# Mutating a minibinder against a single-stranded DNA-binding protein

The target is a single-stranded DNA-binding protein from Bacteroidia.

Target sequence: MSVNKVILIGNVGQDPRVKYFDTGSAVATFPLATTDRGYTLANGTQIPERTEWHNIVASNRLAEIVDKYVHKGDKLYLEGKIRTRSYSDQSGAMRYITEIFVDNMEMLSPKGANTGAGAPQPSATQAQQPQQMQQPQQPQQQAQPSQAQPIQDNPADDLPF

Starting binder: SALEEFEAAYAEFMETFTETMEELGDELSDEEKDELMSAYMDVRTEMLYVLLLLEAAEEEEES

Predicted starting complex, target first:
Amino acid sequence: MSVNKVILIGNVGQDPRVKYFDTGSAVATFPLATTDRGYTLANGTQIPERTEWHNIVASNRLAEIVDKYVHKGDKLYLEGKIRTRSYSDQSGAMRYITEIFVDNMEMLSPKGANTGAGAPQPSATQAQQPQQMQQPQQPQQQAQPSQAQPIQDNPADDLPF
Amino acid sequence: SALEEFEAAYAEFMETFTETMEELGDELSDEEKDELMSAYMDVRTEMLYVLLLLEAAEEEEES
């Protein structure tokens, strides 16, 4: 028995690319960046930040979700497995490249939020709402606050914003 | 086999791009890097699509 498990939280580096097969199944790819932030030591020495790029592959239902909802800059939680591919270069040396095949994914960016939208992360701030510029929300939240605050879909995207 | 040869080509493409970006990245603007990454992802995804088709075809012949 073995374990092959990767857990990542990072930002999407490019809009995902998605392809659909004739069977209706799908594959999606995108780069995910994880960053160790920099810091300054007590003596003034600065340690720079470091970014690692991960080659993400999602399949089938997850690929469809990626196609619809994931964009460059979004923050994601991923669980998956490492798969390493190899080839021999011209000198005969083995070279390797690693991909992460996703088993589970959670979106950590609010829908409609842009990069940096979380700073004030208001539980009900202005914009939850792609509505600010179109203002589809009317001040009618008073009419039924008790019955519908949570959409009973209880979606995994329970971000309070 | 065609599958093994294509898988190796796919791996080589990704690794070669990675090494090239490490060698040239300091000479490229952020916009140039972004454009190259975007083109890389287009090609990478097309190659992965083909690889997965070849894998499915080989499994049908073996079963």
């Amino acid at each position: 028995m073995s374990v092959n498990k990767v857990i990542l939280i990072g930002n999407v580096g490019q809009d995902p690319r998605v392809k659909y097969f004739d069977t209706g199944s799908a594959v999606a790819t995108f780069p995910l960046a994880t960053t160790d932030r920099g810091y300054t030591l007590a003596n003034g020495t600065q340690i720079p930040e470091r970014t690692e790029w991960h080659n993400i592959v999602a399949s089938n239902r997850l690929a469809e979700i990626v196609d619809k909802y994931v964009h460059k800059g979004d923050k994601l939680y991923l669980e998956g497995k490492i798969r390493t591919r190899s080839y021999s270069d011209q000198s005969g040396a083995m070279r390797y490249i690693t991909e992460i095949f996703v088993d589970n994914m959670e979106m950590l960016s609010p829908k409609g939020a842009n990069t940096g939208a979380g700073a004030p992360q208001p539980s009900a701030t202005q914009a939850q709402q792609p509505q600010q510029m179109q203002q589809p929300q009317q001040p009618q939240q008073q009419a039924q606050p008790s019955q519908a605050q949570p959409i009973q879909d209880n979606p995994a995207d329970d971000l309070p914003f | 086999s065609a599958l093994e040869e294509f898988e190796a080509a796919y791996a080589e493409f990704m690794e070669t791009f990675t090494e090239t970006m490490e060698e040239l990245g300091d000479e490229l603007s952020d916009e140039e890097k972004d454009e190259l990454m975007s083109a890389y992802m287009d090609v990478r995804t097309e190659m992965l699509y083909v690889l997965l088709l070849l894998e499915a075809a080989e499994e049908e012949e073996e079963s």

All structures and binding effects described here are computed predictions, not measurements.

## R44->H + Y49->H

On binder helix 2, R44 lies against target T29 and N55 and forms a salt bridge with E99, while Y49 rests on target K19 and F21. Can histidine replace both?

Prediction: Binding is much weaker, and the binder cannot be placed reliably. Losing arginine's reach, tyrosine's broad ring or both may be responsible.

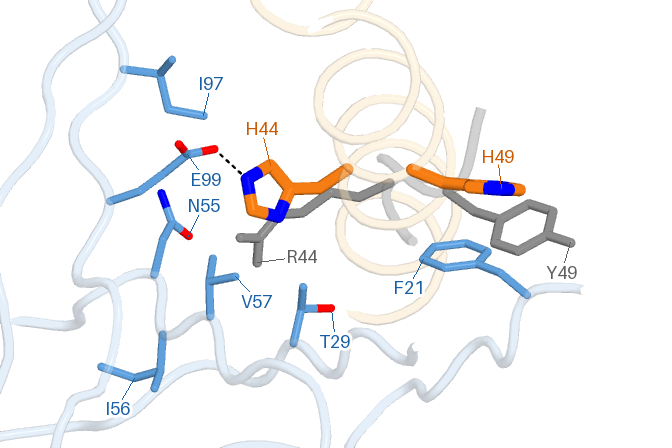
R44->H + Y49->H near target F21, T29, N55 and E99, with old side chains gray, new ones orange and target residues blue. The close-ups each come from a single predicted structure, whose polar contacts are dashed; the description keeps to bonds found in a majority of the models.

## E19->Q + L48->M

Binder E19, on helix 1, pairs with target R95, and L48, on helix 2, covers target V27 and V57. What follows from a neutral amide and a more flexible hydrophobic chain?

Prediction: Affinity decreases. Q19 only grazes R95, and M48 keeps V57 but loses V27. Either loss could explain the decline.

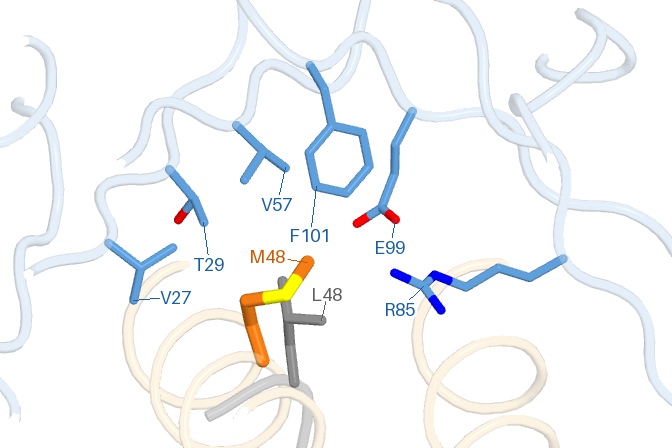
L48->M near target V27, T29 and V57.

## M37->L

Binder M37, on helix 2, leans against Q14 in a target loop. Does leucine change anything?

Prediction: Affinity is essentially unchanged. L37 also meets Q14, so the contact apparently does not require methionine. The parent sequence stays.

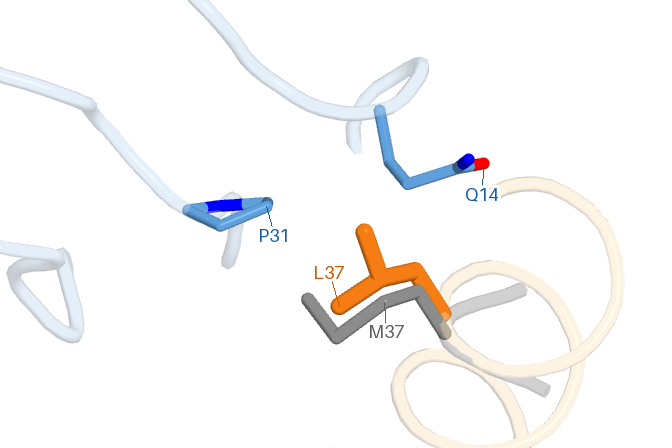
M37->L beside target Q14 and P31.

## M21->Y

Binder M21, on helix 1, has no consistent contact with the target. Can a tyrosine here matter?

Prediction: The variant binds more tightly and becomes the parent sequence. Y21 makes no lasting target contact either, but binder E15 gains a hydrogen bond to target Y87 and contact with I97, and binder Y40 hydrogen-bonds to target N55. The effect seems indirect, perhaps through how the helices sit together.

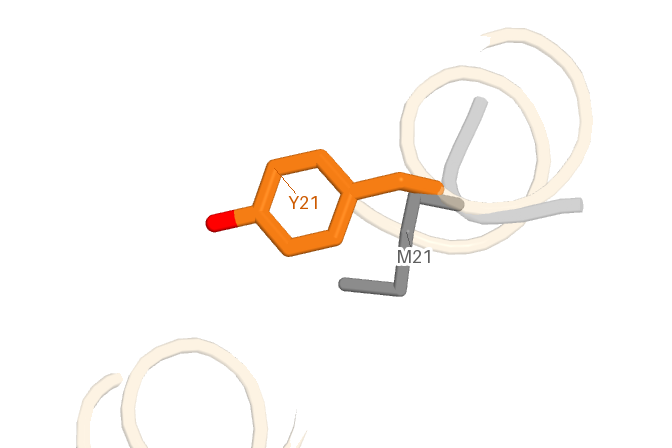
M21->Y, with no target residue close enough to draw.

## M37->I + L53->F

In the new parent sequence, M37 touches target Q14, P31 and W53, while binder L53 meets target F21. How do these hydrophobic swaps fare?

Prediction: Affinity decreases sharply. I37 retains only Q14, binder F53 hardly reaches F21, and binder D34 loses its hydrogen bonds to Q14. Since leucine was tolerated at 37, isoleucine's branching near the backbone may be at fault, but so may the bulky phenylalanine.

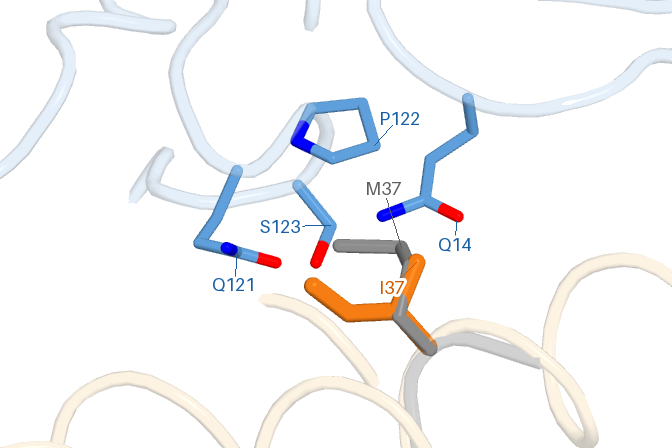
M37->I near target Q14, Q121, P122 and S123, with the old binder laid onto the new pose.

## S38->Q

Binder S38, on helix 2, makes hydrogen bonds with target R17, including one involving the backbone. Would a longer polar side chain do likewise?

Prediction: Binding is far weaker. Q38 merely brushes Q14 and R17, and binder D34 loses a backbone hydrogen bond with Q14. This close approach probably needs a small residue.

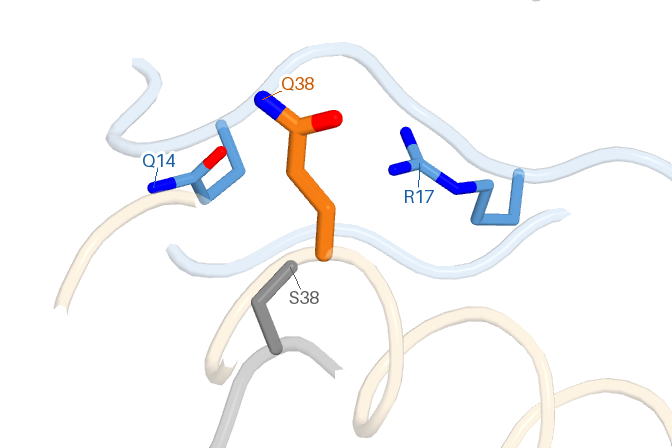
S38->Q beside target Q14 and R17.

## E12->D + R44->H

Binder E12, on helix 1, lies against target Y87, and R44 pairs with target E99. What happens when both are shortened?

Prediction: The variant binds much more weakly. D12 adds a hydrogen bond to Y87. H44 still touches T29, but loses N55 and offers E99 only a hydrogen bond. Histidine is mostly uncharged, so the lost salt bridge is a plausible cause, though D12 may contribute.

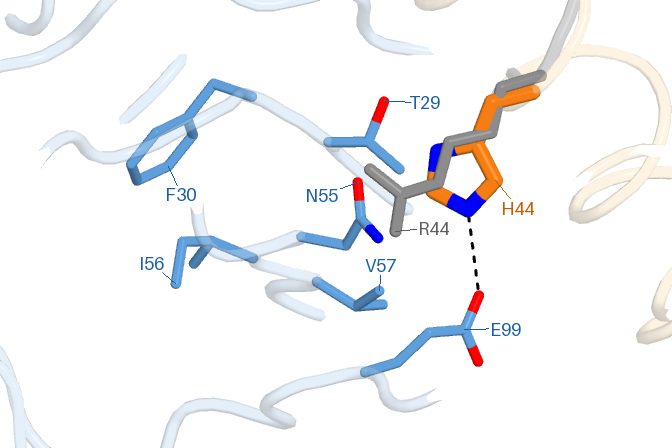
R44->H near target T29, N55 and E99.

## A11->G + Y40->E

Binder A11, on helix 1, nestles against target R85 and S86, and Y40, on helix 2, hydrogen-bonds to target N55. Can glycine and glutamate take over?

Prediction: Affinity drops steeply. G11 makes a backbone hydrogen bond with Y87 instead, E40 finds no stable partner, and binder R44 loses its salt bridge to E99. Glycine may loosen the helix, or glutamate may divert R44.

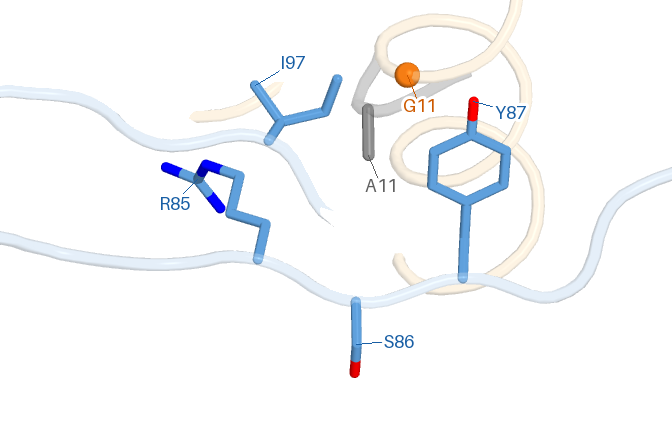
A11->G near target R85, S86 and Y87.

## E12->N + R44->Q

Binder E12 touches target Y87, and R44 contacts target T29, N55 and E99. How do neutral amides compare with these charged residues?

Prediction: Binding is considerably weaker. N12 hydrogen-bonds to Y87 and Q44 to T29, but Q44 engages neither N55 nor E99. The missing salt bridge is again a suspect, although neither mutation is isolated.

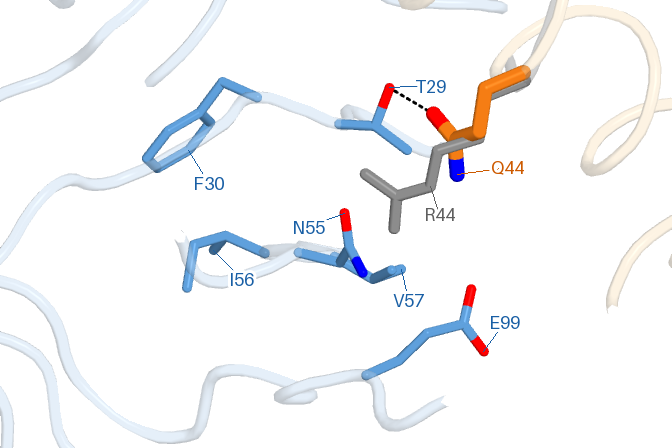
R44->Q near target T29, N55 and E99.

## L52->I

Binder L52, late in helix 2, covers target F21 and V27. Does the position of its branch matter?

Prediction: Affinity stays about level. I52 keeps both contacts, suggesting that this greasy patch accepts either shape. The parent sequence keeps leucine.

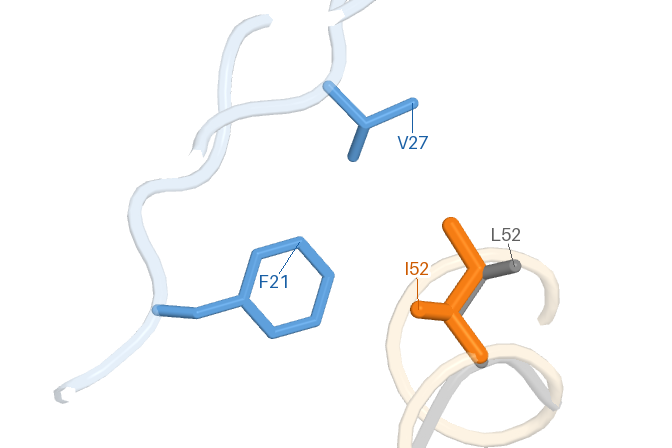
L52->I beside target F21 and V27.

## E46->F + Y49->K

On helix 2, binder E46 forms a salt bridge with target K19, and Y49 lies across K19 and F21. What does introducing phenylalanine and lysine do?

Prediction: A large decrease in affinity follows. F46 scarcely touches K19, while K49 keeps both contacts and hydrogen-bonds to the backbone of target Y20. Removing a negative charge and adding a positive one beside K19 is probably unfavorable, and losing the tyrosine ring may also count.

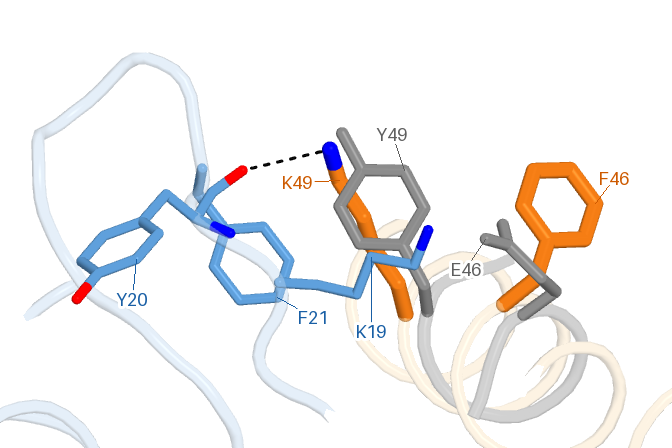
E46->F + Y49->K beside target K19, Y20 and F21.

## E15->A + T18->R

On helix 1, binder E15 hydrogen-bonds to target Y87, pairs with R95 and touches I97, whereas T18 only skims I97. What comes of shrinking one and lengthening the other?

Prediction: Affinity increases, and both mutations enter the parent sequence. A15 gives up the polar bonds but keeps contact with Y87 and I97. R18 forms a salt bridge with target E52, lies against W53 and hydrogen-bonds to its backbone. That added reach may outweigh the losses, though the mutations were only tried together.

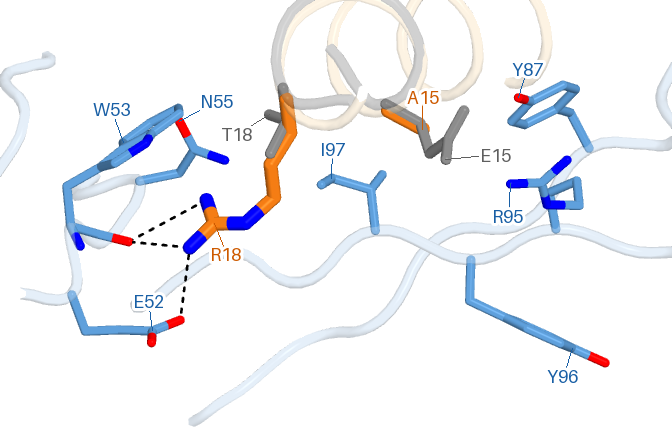
E15->A + T18->R near target E52, W53, Y87, R95 and I97.

## L48->D

Binder L48 sits over target V27 and V57. Is aspartate tolerated there?

Prediction: Binding is far weaker, and no dependable bound arrangement emerges. Burying a charge against valines is probably costly, since they cannot replace the water it gives up.

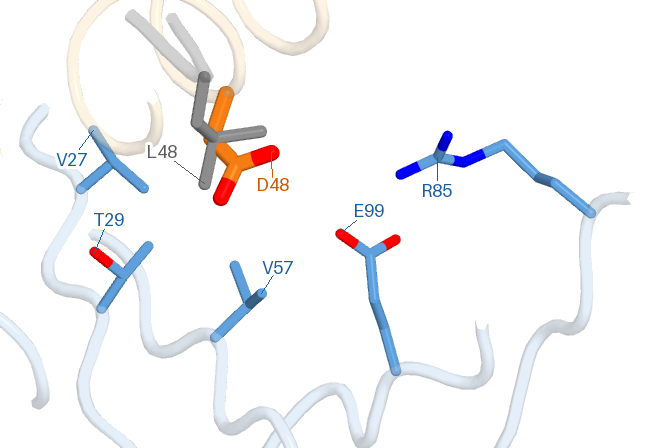
L48->D near target V27, V57 and E99.

## R44->Y

Besides contacting target T29, N55 and E99, binder R44 now hydrogen-bonds to the backbone of target I56. Can a large polar ring substitute?

Prediction: The variant binds much more weakly. Y44 touches T29 and N55 and hydrogen-bonds to E99, but lacks the salt bridge and the bond to I56. This lone mutation suggests that arginine's charge and reach matter, consistent with the histidine and glutamine variants.

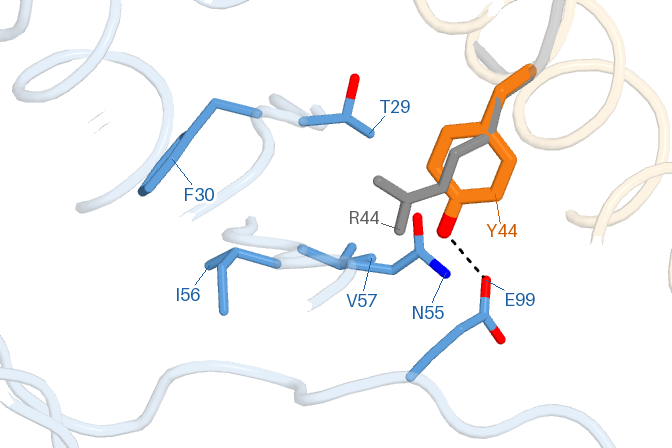
R44->Y near target T29, N55, I56 and E99.

## L51->K

Binder L51, on helix 2, makes only glancing contact with target R85. How does lysine fare at this edge?

Prediction: Affinity decreases. K51 has no persistent target contact, and binder Y10 loses touch with R85. Repulsion between positive charges might displace R85, though the contacts do not establish this.

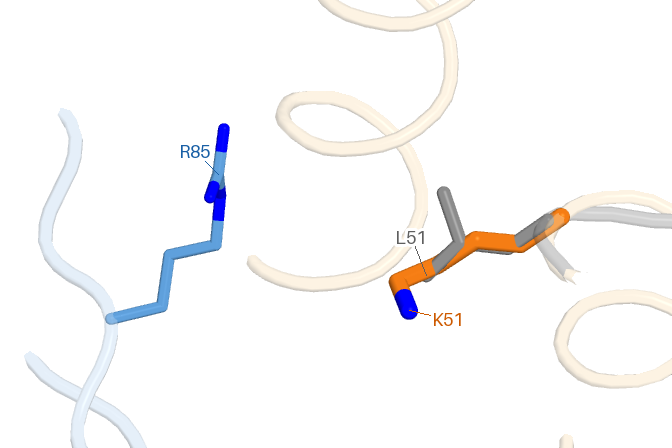
L51->K near target R85.

## Y49->N

Binder Y49 spans target K19 and F21. What does a small amide do in its place?

Prediction: Binding is markedly weaker. N49 touches F21 and V27 but leaves K19, the binder repositions, and its R18 loses the salt bridge to target E52. The tyrosine ring probably helps seat the binder, which fits the histidine and lysine variants too.

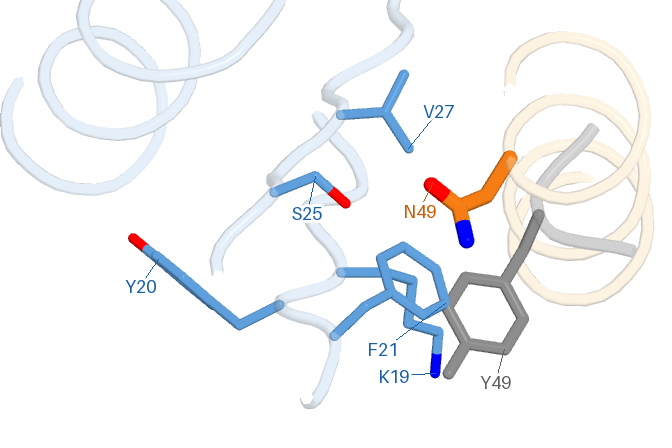
Y49->N near target K19, F21 and V27.

## The resulting design

The best design carries M21->Y + E15->A + T18->R. It is predicted to bind much more tightly than the starting binder, with a confidently modelled interface.

Final binder: SALEEFEAAYAEFMATFRETYEELGDELSDEEKDELMSAYMDVRTEMLYVLLLLEAAEEEEES

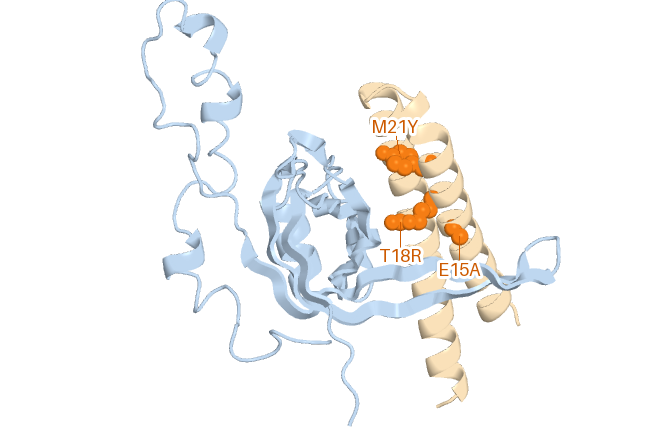
The whole final complex, with the target pale blue, the binder pale orange and side chains that differ from the start as orange spheres.

## What the target wants

On binder helix 2, the predictions favor arginine at 44 for target E99, a small serine at 38 for target R17, leucine at 48 over target V27 and V57, and tyrosine at 49 across target K19 and F21. Leucine or isoleucine suits 52, and methionine or leucine suits 37. Binder D34, D42 and E46 complement target K72, R17 and K19, while binder M41 covers the strand around target P31, though none of these was mutated alone.

On helix 1, the predictions favor alanine at 15 together with arginine at 18, which reaches target E52 and W53. They also favor tyrosine at 21, despite its lack of direct contact.

They argue against aspartate at 48, a longer side chain at 38, lysine at 51, and exchanging binder R44 or Y49 for residues that reproduce only part of their chemistry.